Substitutions in a nanobody directed at a NifU domain

The surface this binder covers is built from short helical stretches and neighbouring loops, with a nonpolar patch set among charged side chains. It belongs to a NIF system FeS cluster assembly NifU C-terminal domain-containing protein from Streptomycetaceae.

Here is the target, possibly one domain of the full protein: MTNKDISDEAVSQALAPLAQTLAADDYQLNCARSAPHHVLVTVTAGPAACADCLVPKELIERMALQRLRALGPSAPWAVEVRYPTDPAETITR

And here is the starting binder, a nanobody of 121 residues: QVQLVESGGGLVQPGGSLRLSCAASGFTFSKKNMYWVRQPPGKGLEWVSGILRVNNTKIYADSVEGRFTIIRDNDKKMVYLQMTSLKTEDTAVYYCAKGSKNHDMEDIKYEGQGTQVTVSS

Here is the predicted structure of the unmutated complex.
């Protein structure tokens, strides 16, 4: 499979296990291609979502990249993640 | 009362191996994602590895992937970090942490005293 031939369906299928993992805690994962190798991953909370069960945003990014790199190893994949609570700052001292 | 007790650290040479342990109590262990984080000398915390409650999916920082393995034992309420091919840059205090409302990596909170790993050339 070449980078040129990677379909939107193939991307969605590659991320399906991540979506299933999030769904177990009542989160939905939606993905969209904003560019040929740029994937926007949007996580939304269902009515019974467990806030303490959602992993840090950076872990979703790593898991998605790992799946996409397996799909197209030479492609310059990039992933942007949107969470239901958009953290505006990092508290570091 | 959440308690996380790390052990198994020590002094090793580069290329060596160690297995860290984390004993957990005070919460429903099987229902929590678990993480290892570390604090190198004079630096802030950095995330090392995680294991999810759902299907035990394992995640690693790029710097340790292929060298470290996270292991979870729900019956014993233990998390382990099997470290191999250790490098001097792995020198740090290692902590385990349980999942909570940590939506960013920097917000991961640890509870224990940690265990010192020193990789000396």
């Amino acid at each position: 499979m070449t980078n040129k031939d990677i379909s939107d369906e193939a991307v969605s299928q590659a991320l399906a296990p991540l979506a299933q993992t999030l769904a177990a805690d009542d989160y939905q994962l939606n993905c969209a291609r904003s560019a040929p190798h740029h994937v926007l991953v949007t996580v939304t909370a269902g009515p019974a979502a467990c806030a303490d069960c959602l992993v840090p945003k950076e872990l979703i990014e790593r898991m998605a990249l790992q799946r996409l790199r397996a799909l197209g190893p030479s492609a310059p994949w990039a992933v942007e993640v949107r969470y239901p609570t958009d953290p505006a700052e990092t508290i570091t001292r | 009362q959440v308690q996380l007790v790390e052990s198994g650290g020590g002094l090793v040479q580069p290329g060596g191996s160690l297995r860290l342990s984390c004993a957990a109590s005070g919460f429903t262990f099987s229902k929590k994602n678990m993480y290892w984080v570390r604090q190198p000398p004079g630096k802030g915390l950095e995330w090392v590895s995680g294991i999810l409650r759902v299907n035990n999916t394992k995640i690693y920082a790029d710097s340790v992937e292929g060298r470290f393995t996270i292991i979870r034992d729900n019956d014993k309420k233990m998390v382990y970090l099997q470290m191999t091919s250790l490098k001097t840059e792995d020198t740090a205090v290692y902590y385990c942490a349980k999942g909570s409302k940590n939506h960013d990596m920097e917000d991961i909170k640890y509870e224990g005293q940690g265990t010192q790993v020193t990789v000396s050339s």

Numbering runs sequentially along each chain and follows no antibody scheme. Every structure and outcome here is a model's prediction, untested by experiment. Each mutant is made from the best design so far, which we call the template, and is compared with it.

We begin with binder asparagine 102 to aspartate, and the predicted affinity holds about steady. Either side chain only grazes the target's Leu54, Val55 and Pro56, which may be why the added charge matters so little. We keep the asparagine.

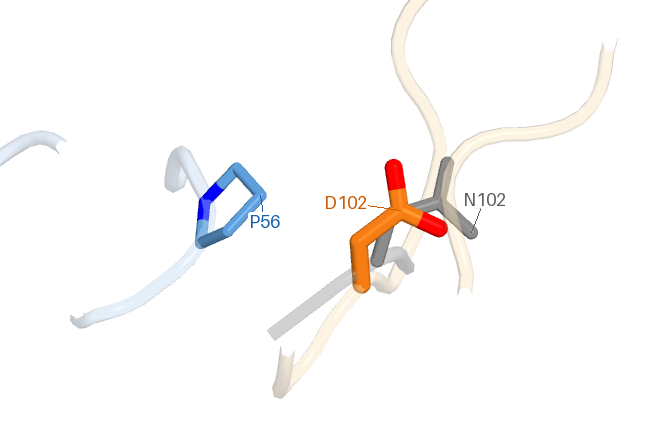
Asparagine 102 to aspartate, with the old side chain in gray, the new one in orange and target Pro56 in blue. Dashes in these pictures mark polar contacts in a single prediction; a bond that most other predictions lack is treated as absent in the text.

If we change aspartate 104 to tyrosine, the mutant is predicted to outperform the template. The aspartate sits near the target's Glu58, negative against negative. Tyrosine removes that pairing, lies against target Lys57 and Thr85, and hydrogen bonds to Thr85 and Asp86, including their backbones. Both the relief of repulsion and the new contacts plausibly help. This mutant becomes the template.

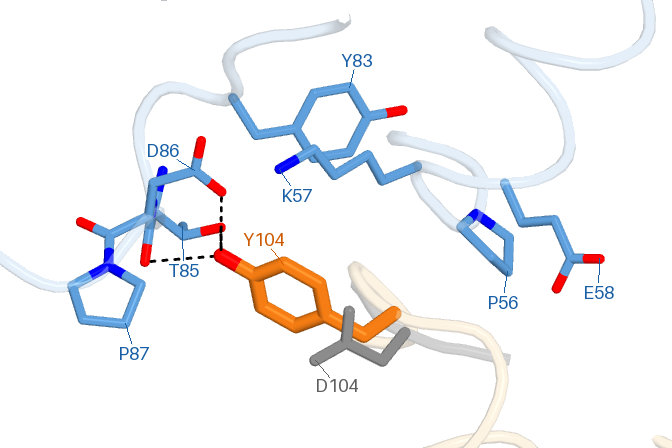
Aspartate 104 to tyrosine, among target residues including Lys57, Glu58, Thr85 and Asp86.

Lysine 32 to asparagine, assessed against the target, gives a loss in predicted affinity. The lysine forms a salt bridge with target Asp52, whereas the shorter, neutral asparagine finds no lasting partner. Binder Lys101 gains a backbone hydrogen bond to Asp52, apparently too little to compensate.

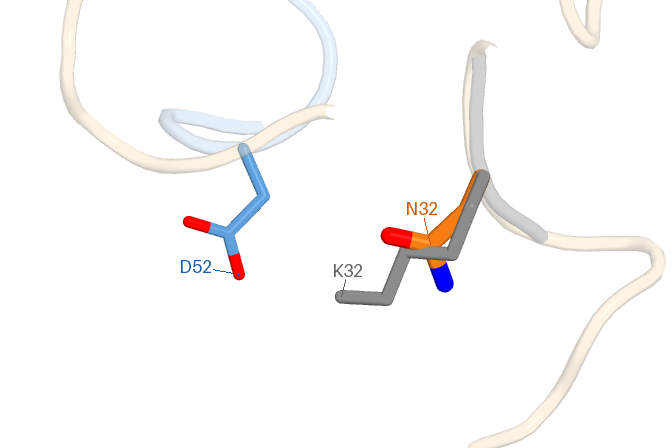
Lysine 32 to asparagine, beside target Asp52.

With tyrosine 104 to aspartate and methionine 105 to proline introduced together, the modelled affinity falls. The tyrosine's contacts with target Lys57, Thr85 and Asp86 disappear, as does the methionine's packing against Glu58 and Leu59. Neither replacement settles against the target, and we cannot divide the cost between them.

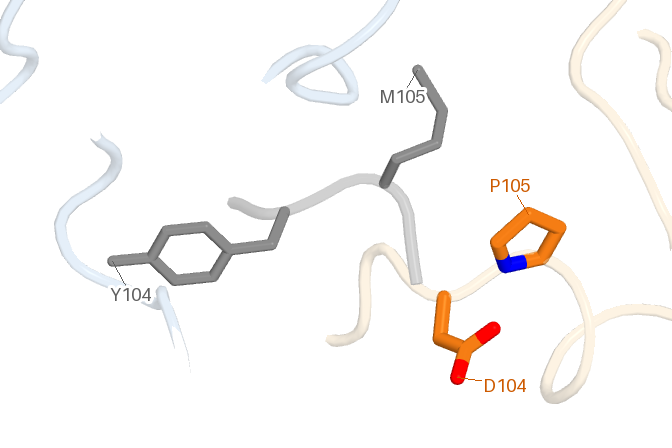
Tyrosine 104 to aspartate and methionine 105 to proline, with the old binder superimposed on the new pose.

If we change leucine 52 to tyrosine, the template is expected to remain the better binder. Leucine rests against target Val55. Tyrosine keeps that contact and reaches target Thr21, but binder Val54 loses its own hold on Thr21. Although other contacts appear nearby, the larger ring may unsettle its neighbours.

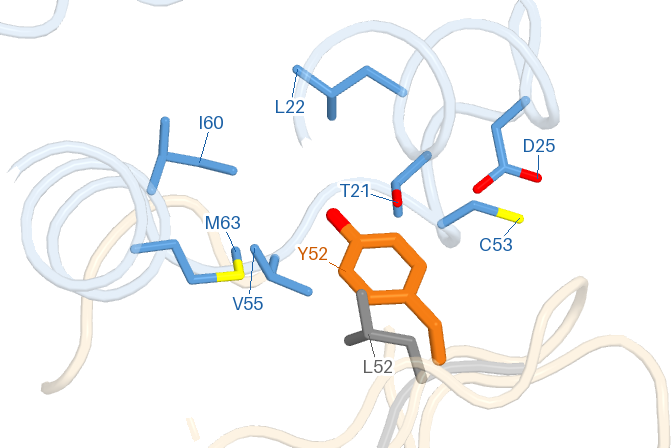
Leucine 52 to tyrosine, among target residues including Thr21, Val55 and Met63.

The mutant combining asparagine 102 to glutamine with tyrosine 104 to glycine shows a loss in computed affinity. Glutamine lies against target Pro56, just as asparagine does in this template. Glycine gives up the tyrosine's packing and hydrogen bonds, and merely brushes target Pro56 and Glu58. That points toward position 104, though the pair does not isolate it.

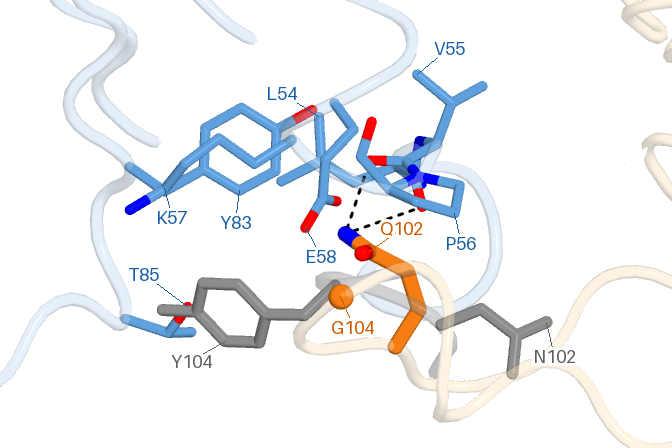
Asparagine 102 to glutamine and tyrosine 104 to glycine, near target Pro56, Lys57, Glu58 and Thr85.

With valine 54 to lysine, the predicted affinity falls sharply. Valine fits against Thr21 and Ala24 on a target helix. Lysine leaves both and lies along target Asp25 without forming a salt bridge. A compact nonpolar group seems to suit this spot better than a long charged one.

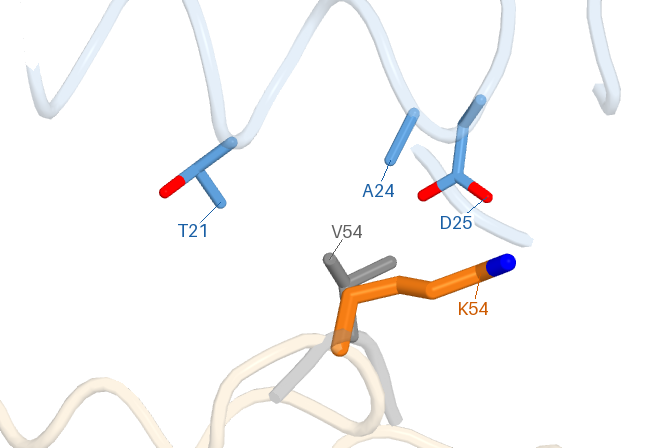
Valine 54 to lysine, beside target Thr21, Ala24 and Asp25.

Change asparagine 33 to leucine, and the template is predicted to bind far better than the mutant. The asparagine hydrogen bonds to the backbone of target Cys53. Leucine is similar in size, but its side chain cannot make that bond. The mutant cannot be placed reliably on the target, so blaming the missing bond remains an inference.

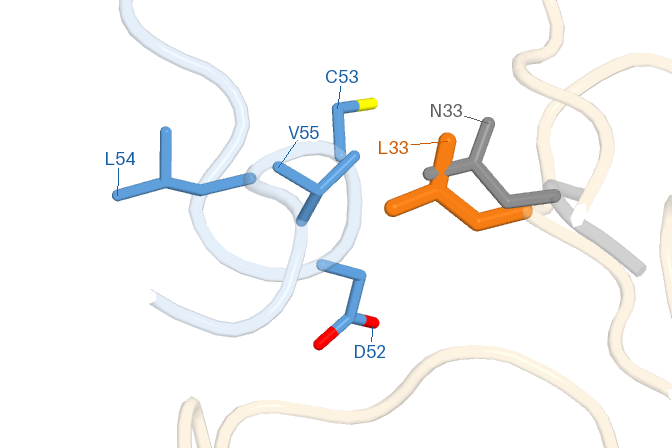
Asparagine 33 to leucine, with target Asp52, Cys53, Leu54 and Val55.

For isoleucine 108 to threonine, the prediction is a loss in affinity. Isoleucine leans on the ring of target Pro56, while the smaller, more polar threonine makes no persistent contact. Binder Asn102 also comes away from Pro56, suggesting that cover over this proline is worth keeping.

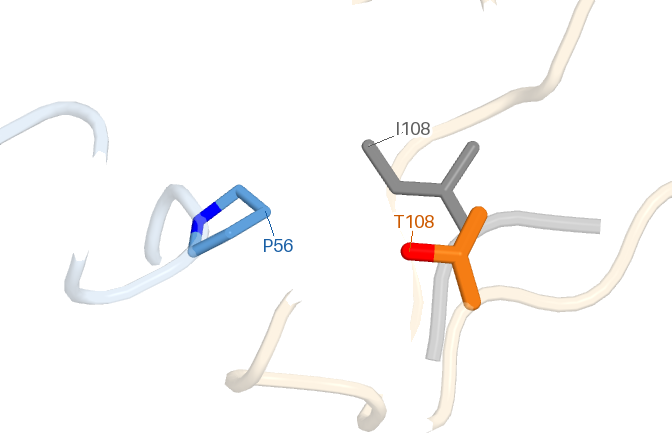
Isoleucine 108 to threonine, beside target Pro56.

With leucine 52 to aspartate introduced, the computed affinity drops steeply. No dependable arrangement of the complex emerges, so we have no new contacts to read. Since leucine touches target Val55, a likely cause is the cost of burying a charge against a nonpolar side chain.

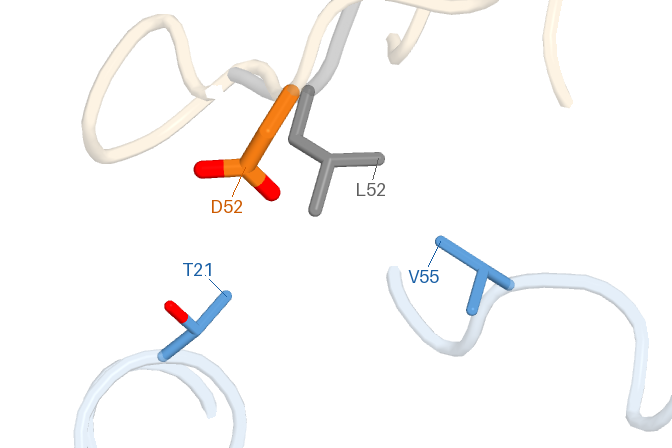
Leucine 52 to aspartate, overlaid on the template's pose near target Thr21 and Val55.

If we take asparagine 102 to isoleucine, the template stays ahead in predicted binding. Both residues lie against target Pro56, while binder Lys101 trades its packing on target Asp52 for a backbone hydrogen bond. These contacts do not really explain the loss, although the tolerance for aspartate suggests a preference for a small polar residue.

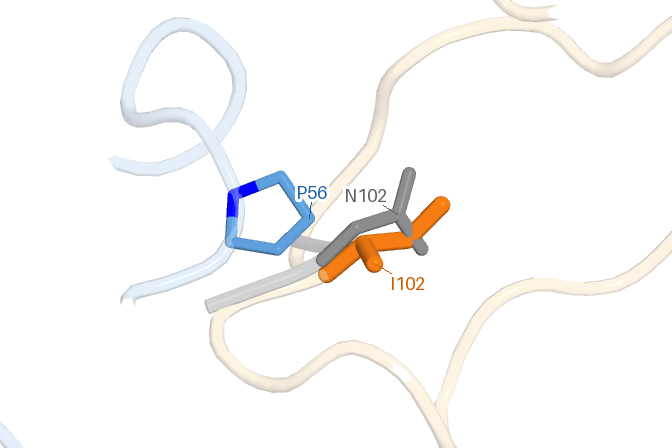
Asparagine 102 to isoleucine, beside target Pro56.

Lysine 101 to isoleucine comes out as a loss in modelled affinity. Lysine stretches along target Ala51 and Asp52, whereas isoleucine only skims Asp52 and Thr85. Binder Tyr104 also loses a hydrogen bond to Thr85. The branched side chain may lack the reach this position calls for.

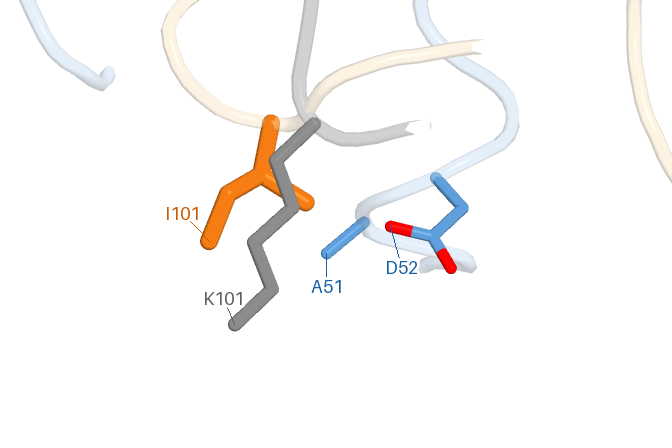
Lysine 101 to isoleucine, beside target Ala51 and Asp52.

With leucine 52 to histidine, the predicted affinity falls a long way, and the binder's placement becomes uncertain. Tyrosine, aspartate and histidine all bring polar groups to a position facing target Val55, and all fare worse than leucine. We can infer a preference for an aliphatic side chain here.

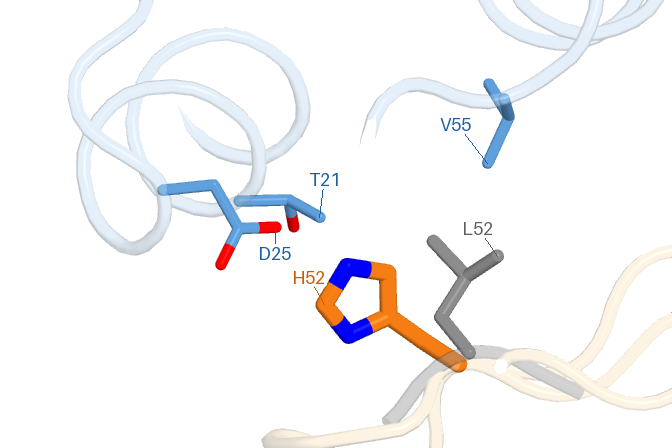
Leucine 52 to histidine, overlaid on the template's pose near target Thr21, Asp25 and Val55.

If we change histidine 103 to glutamine, the mutant is expected to bind better than the template. Glutamine preserves the main-chain hydrogen bond with target Lys57 and the packing against Leu54 and Tyr83. It gives up the histidine's contacts with target Ala51 and Thr85, but adds packing against Lys57, to which binder Tyr104 now hydrogen bonds. Farther off, binder Tyr60 gains a backbone hydrogen bond to target Arg62, and binder Asp62 forms a salt bridge with target Arg69, while some packing elsewhere is lost. The flexible amide may let the whole binder seat itself differently. This is our new template.

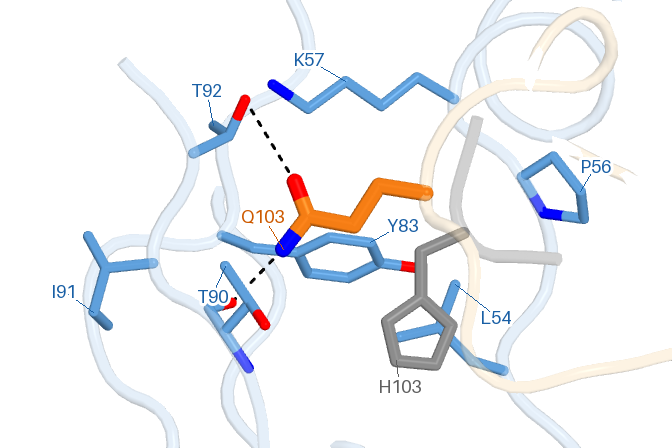
Histidine 103 to glutamine, among target residues including Leu54, Lys57 and Tyr83.

Arginine 53 to valine brings a large loss in predicted affinity. Arginine forms a salt bridge with target Asp25 and rests against Cys53. The mutant has no trustworthy bound structure, but valine offers neither charge nor a side-chain hydrogen bond, so it probably leaves Asp25 without a partner.

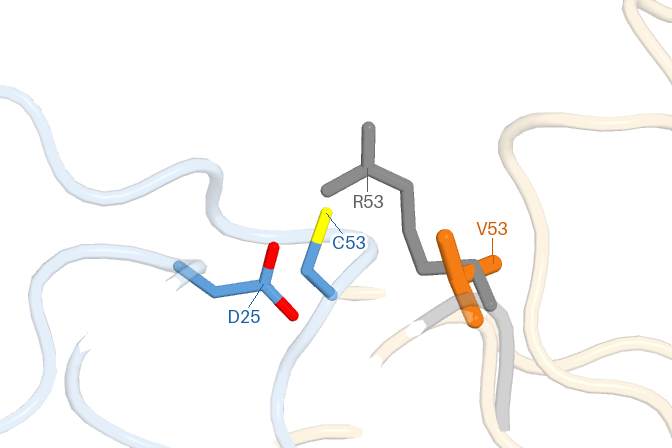
Arginine 53 to valine, overlaid on the template's pose near target Asp25 and Cys53.

With arginine 53 to histidine and asparagine 55 to aspartate introduced together, the predicted affinity rises. Histidine replaces the salt bridge to target Asp25 with a hydrogen bond and packing, and still touches Cys53. The new aspartate lies against target Thr21 and hydrogen bonds to it, where asparagine had no stable contact. So Asp25 seems to accept a polar partner other than arginine, although neither substitution can take the credit alone. Both go into the template.

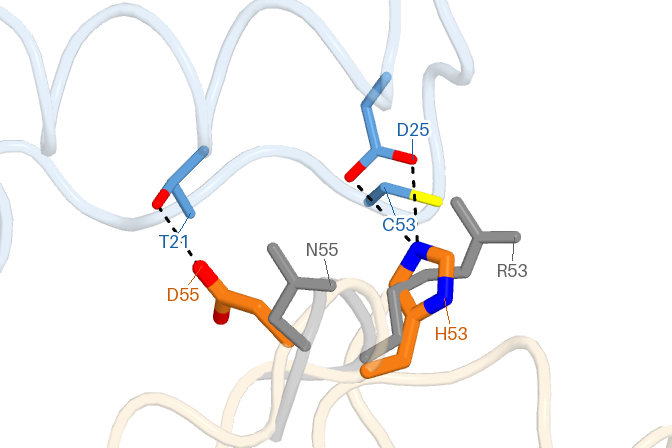
Arginine 53 to histidine and asparagine 55 to aspartate, with target Thr21, Asp25 and Cys53.

If we take isoleucine 59 to tryptophan, the template remains by far the better predicted binder. Both side chains touch target Leu59, Arg62 and Met63, so the list of direct partners does not explain it. Around them, some contacts form, but binder Trp47, Leu52 and His53 lose their packing against target Arg62, Met63 and Cys53, respectively. The bulky indole may shift the interface.

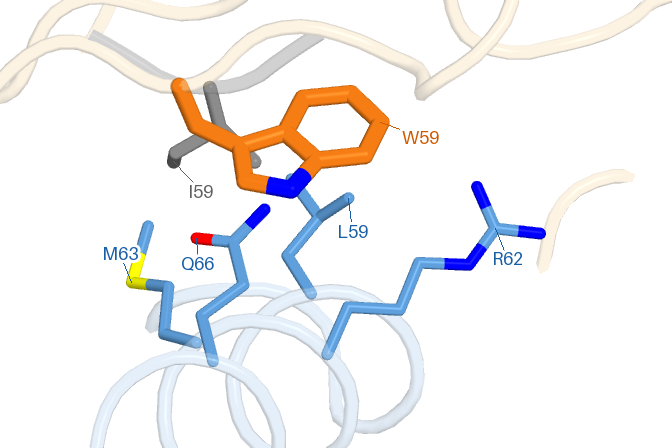
Isoleucine 59 to tryptophan, beside target Leu59, Arg62, Met63 and Gln66.

Tyrosine 104 to aspartate with methionine 105 to proline, now made on the current template, again gives a loss in computed affinity. The tyrosine's packing against target Lys57 goes, along with the methionine's packing against Glu58 and Leu59 and its backbone hydrogen bond to Glu58. Neither newcomer holds a contact. Proline has no backbone NH to donate and aspartate returns a negative charge to the loop, so either could contribute.

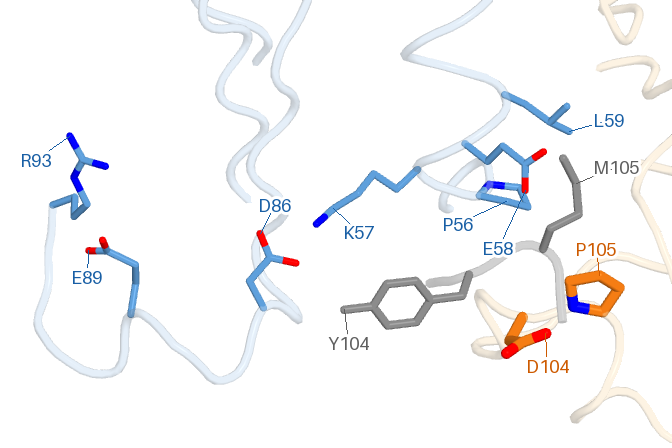
Tyrosine 104 to aspartate and methionine 105 to proline, near target Lys57, Glu58 and Leu59.

With glycine 99 to tyrosine and tyrosine 104 to arginine, the modelled affinity falls heavily. Glycine hardly reaches target Asp52, whereas the new tyrosine meets Ala51 and Asp52 and hydrogen bonds to the Ala51 backbone. Arginine forms a salt bridge with target Glu58, but puts positive charge beside Lys57, where the old ring packed. That repulsion, or strain from replacing glycine, may outweigh the added contacts. The template stands.

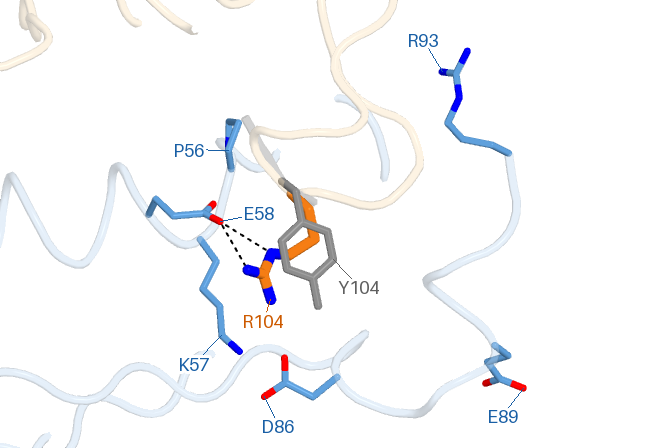
Tyrosine 104 to arginine, among target residues including Lys57, Glu58 and Asp86.

The best design overall therefore carries arginine 53 to histidine, asparagine 55 to aspartate, histidine 103 to glutamine and aspartate 104 to tyrosine. It is predicted to bind far better than the starting nanobody, and its interface is modelled with confidence.

Here is its sequence: QVQLVESGGGLVQPGGSLRLSCAASGFTFSKKNMYWVRQPPGKGLEWVSGILHVDNTKIYADSVEGRFTIIRDNDKKMVYLQMTSLKTEDTAVYYCAKGSKNQYMEDIKYEGQGTQVTVSS

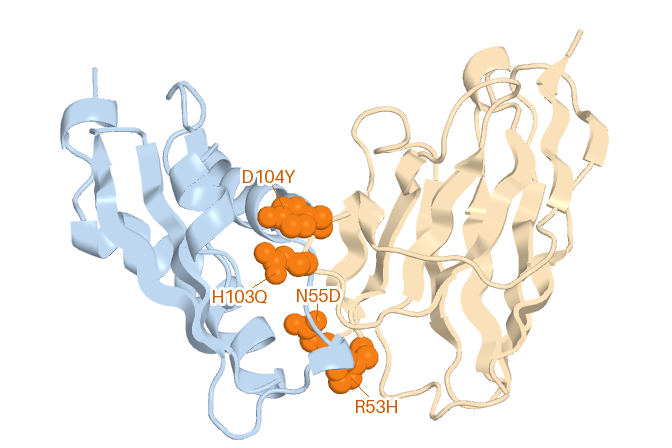
The whole final complex, with the target in pale blue, the binder in pale orange and the side chains that differ from the start as orange spheres.

So what does this target want? Over its Val55, Pro56, Leu59 and Met63, the predictions favor nonpolar cover of moderate size: the binder's Leu52 and Ile59, supported by Tyr35, Trp47 and Met105. They also favor compact Val54 against target Thr21 and Ala24. Around that core they favor polar partners, with binder Asn33 bonding to the backbone of target Cys53, and the binder's His53 and Asp55, as a pair, meeting target Asp25 and Thr21. Along target Lys57, they favor glutamine at binder position 103 and an uncharged aromatic, tyrosine, at 104.

The predictions also favor keeping the binder's Lys32, Lys101 and Ile108, although their contacts belong to earlier templates and do not persist in the final model. In the binder, they argue against polar groups at 52, lysine at 54, great bulk at 59, and purely nonpolar side chains at 33, 53 or 102. A charge at 104 also looks best avoided, since with the target's Lys57 and Glu58 side by side, either sign can find a neighbour that repels it.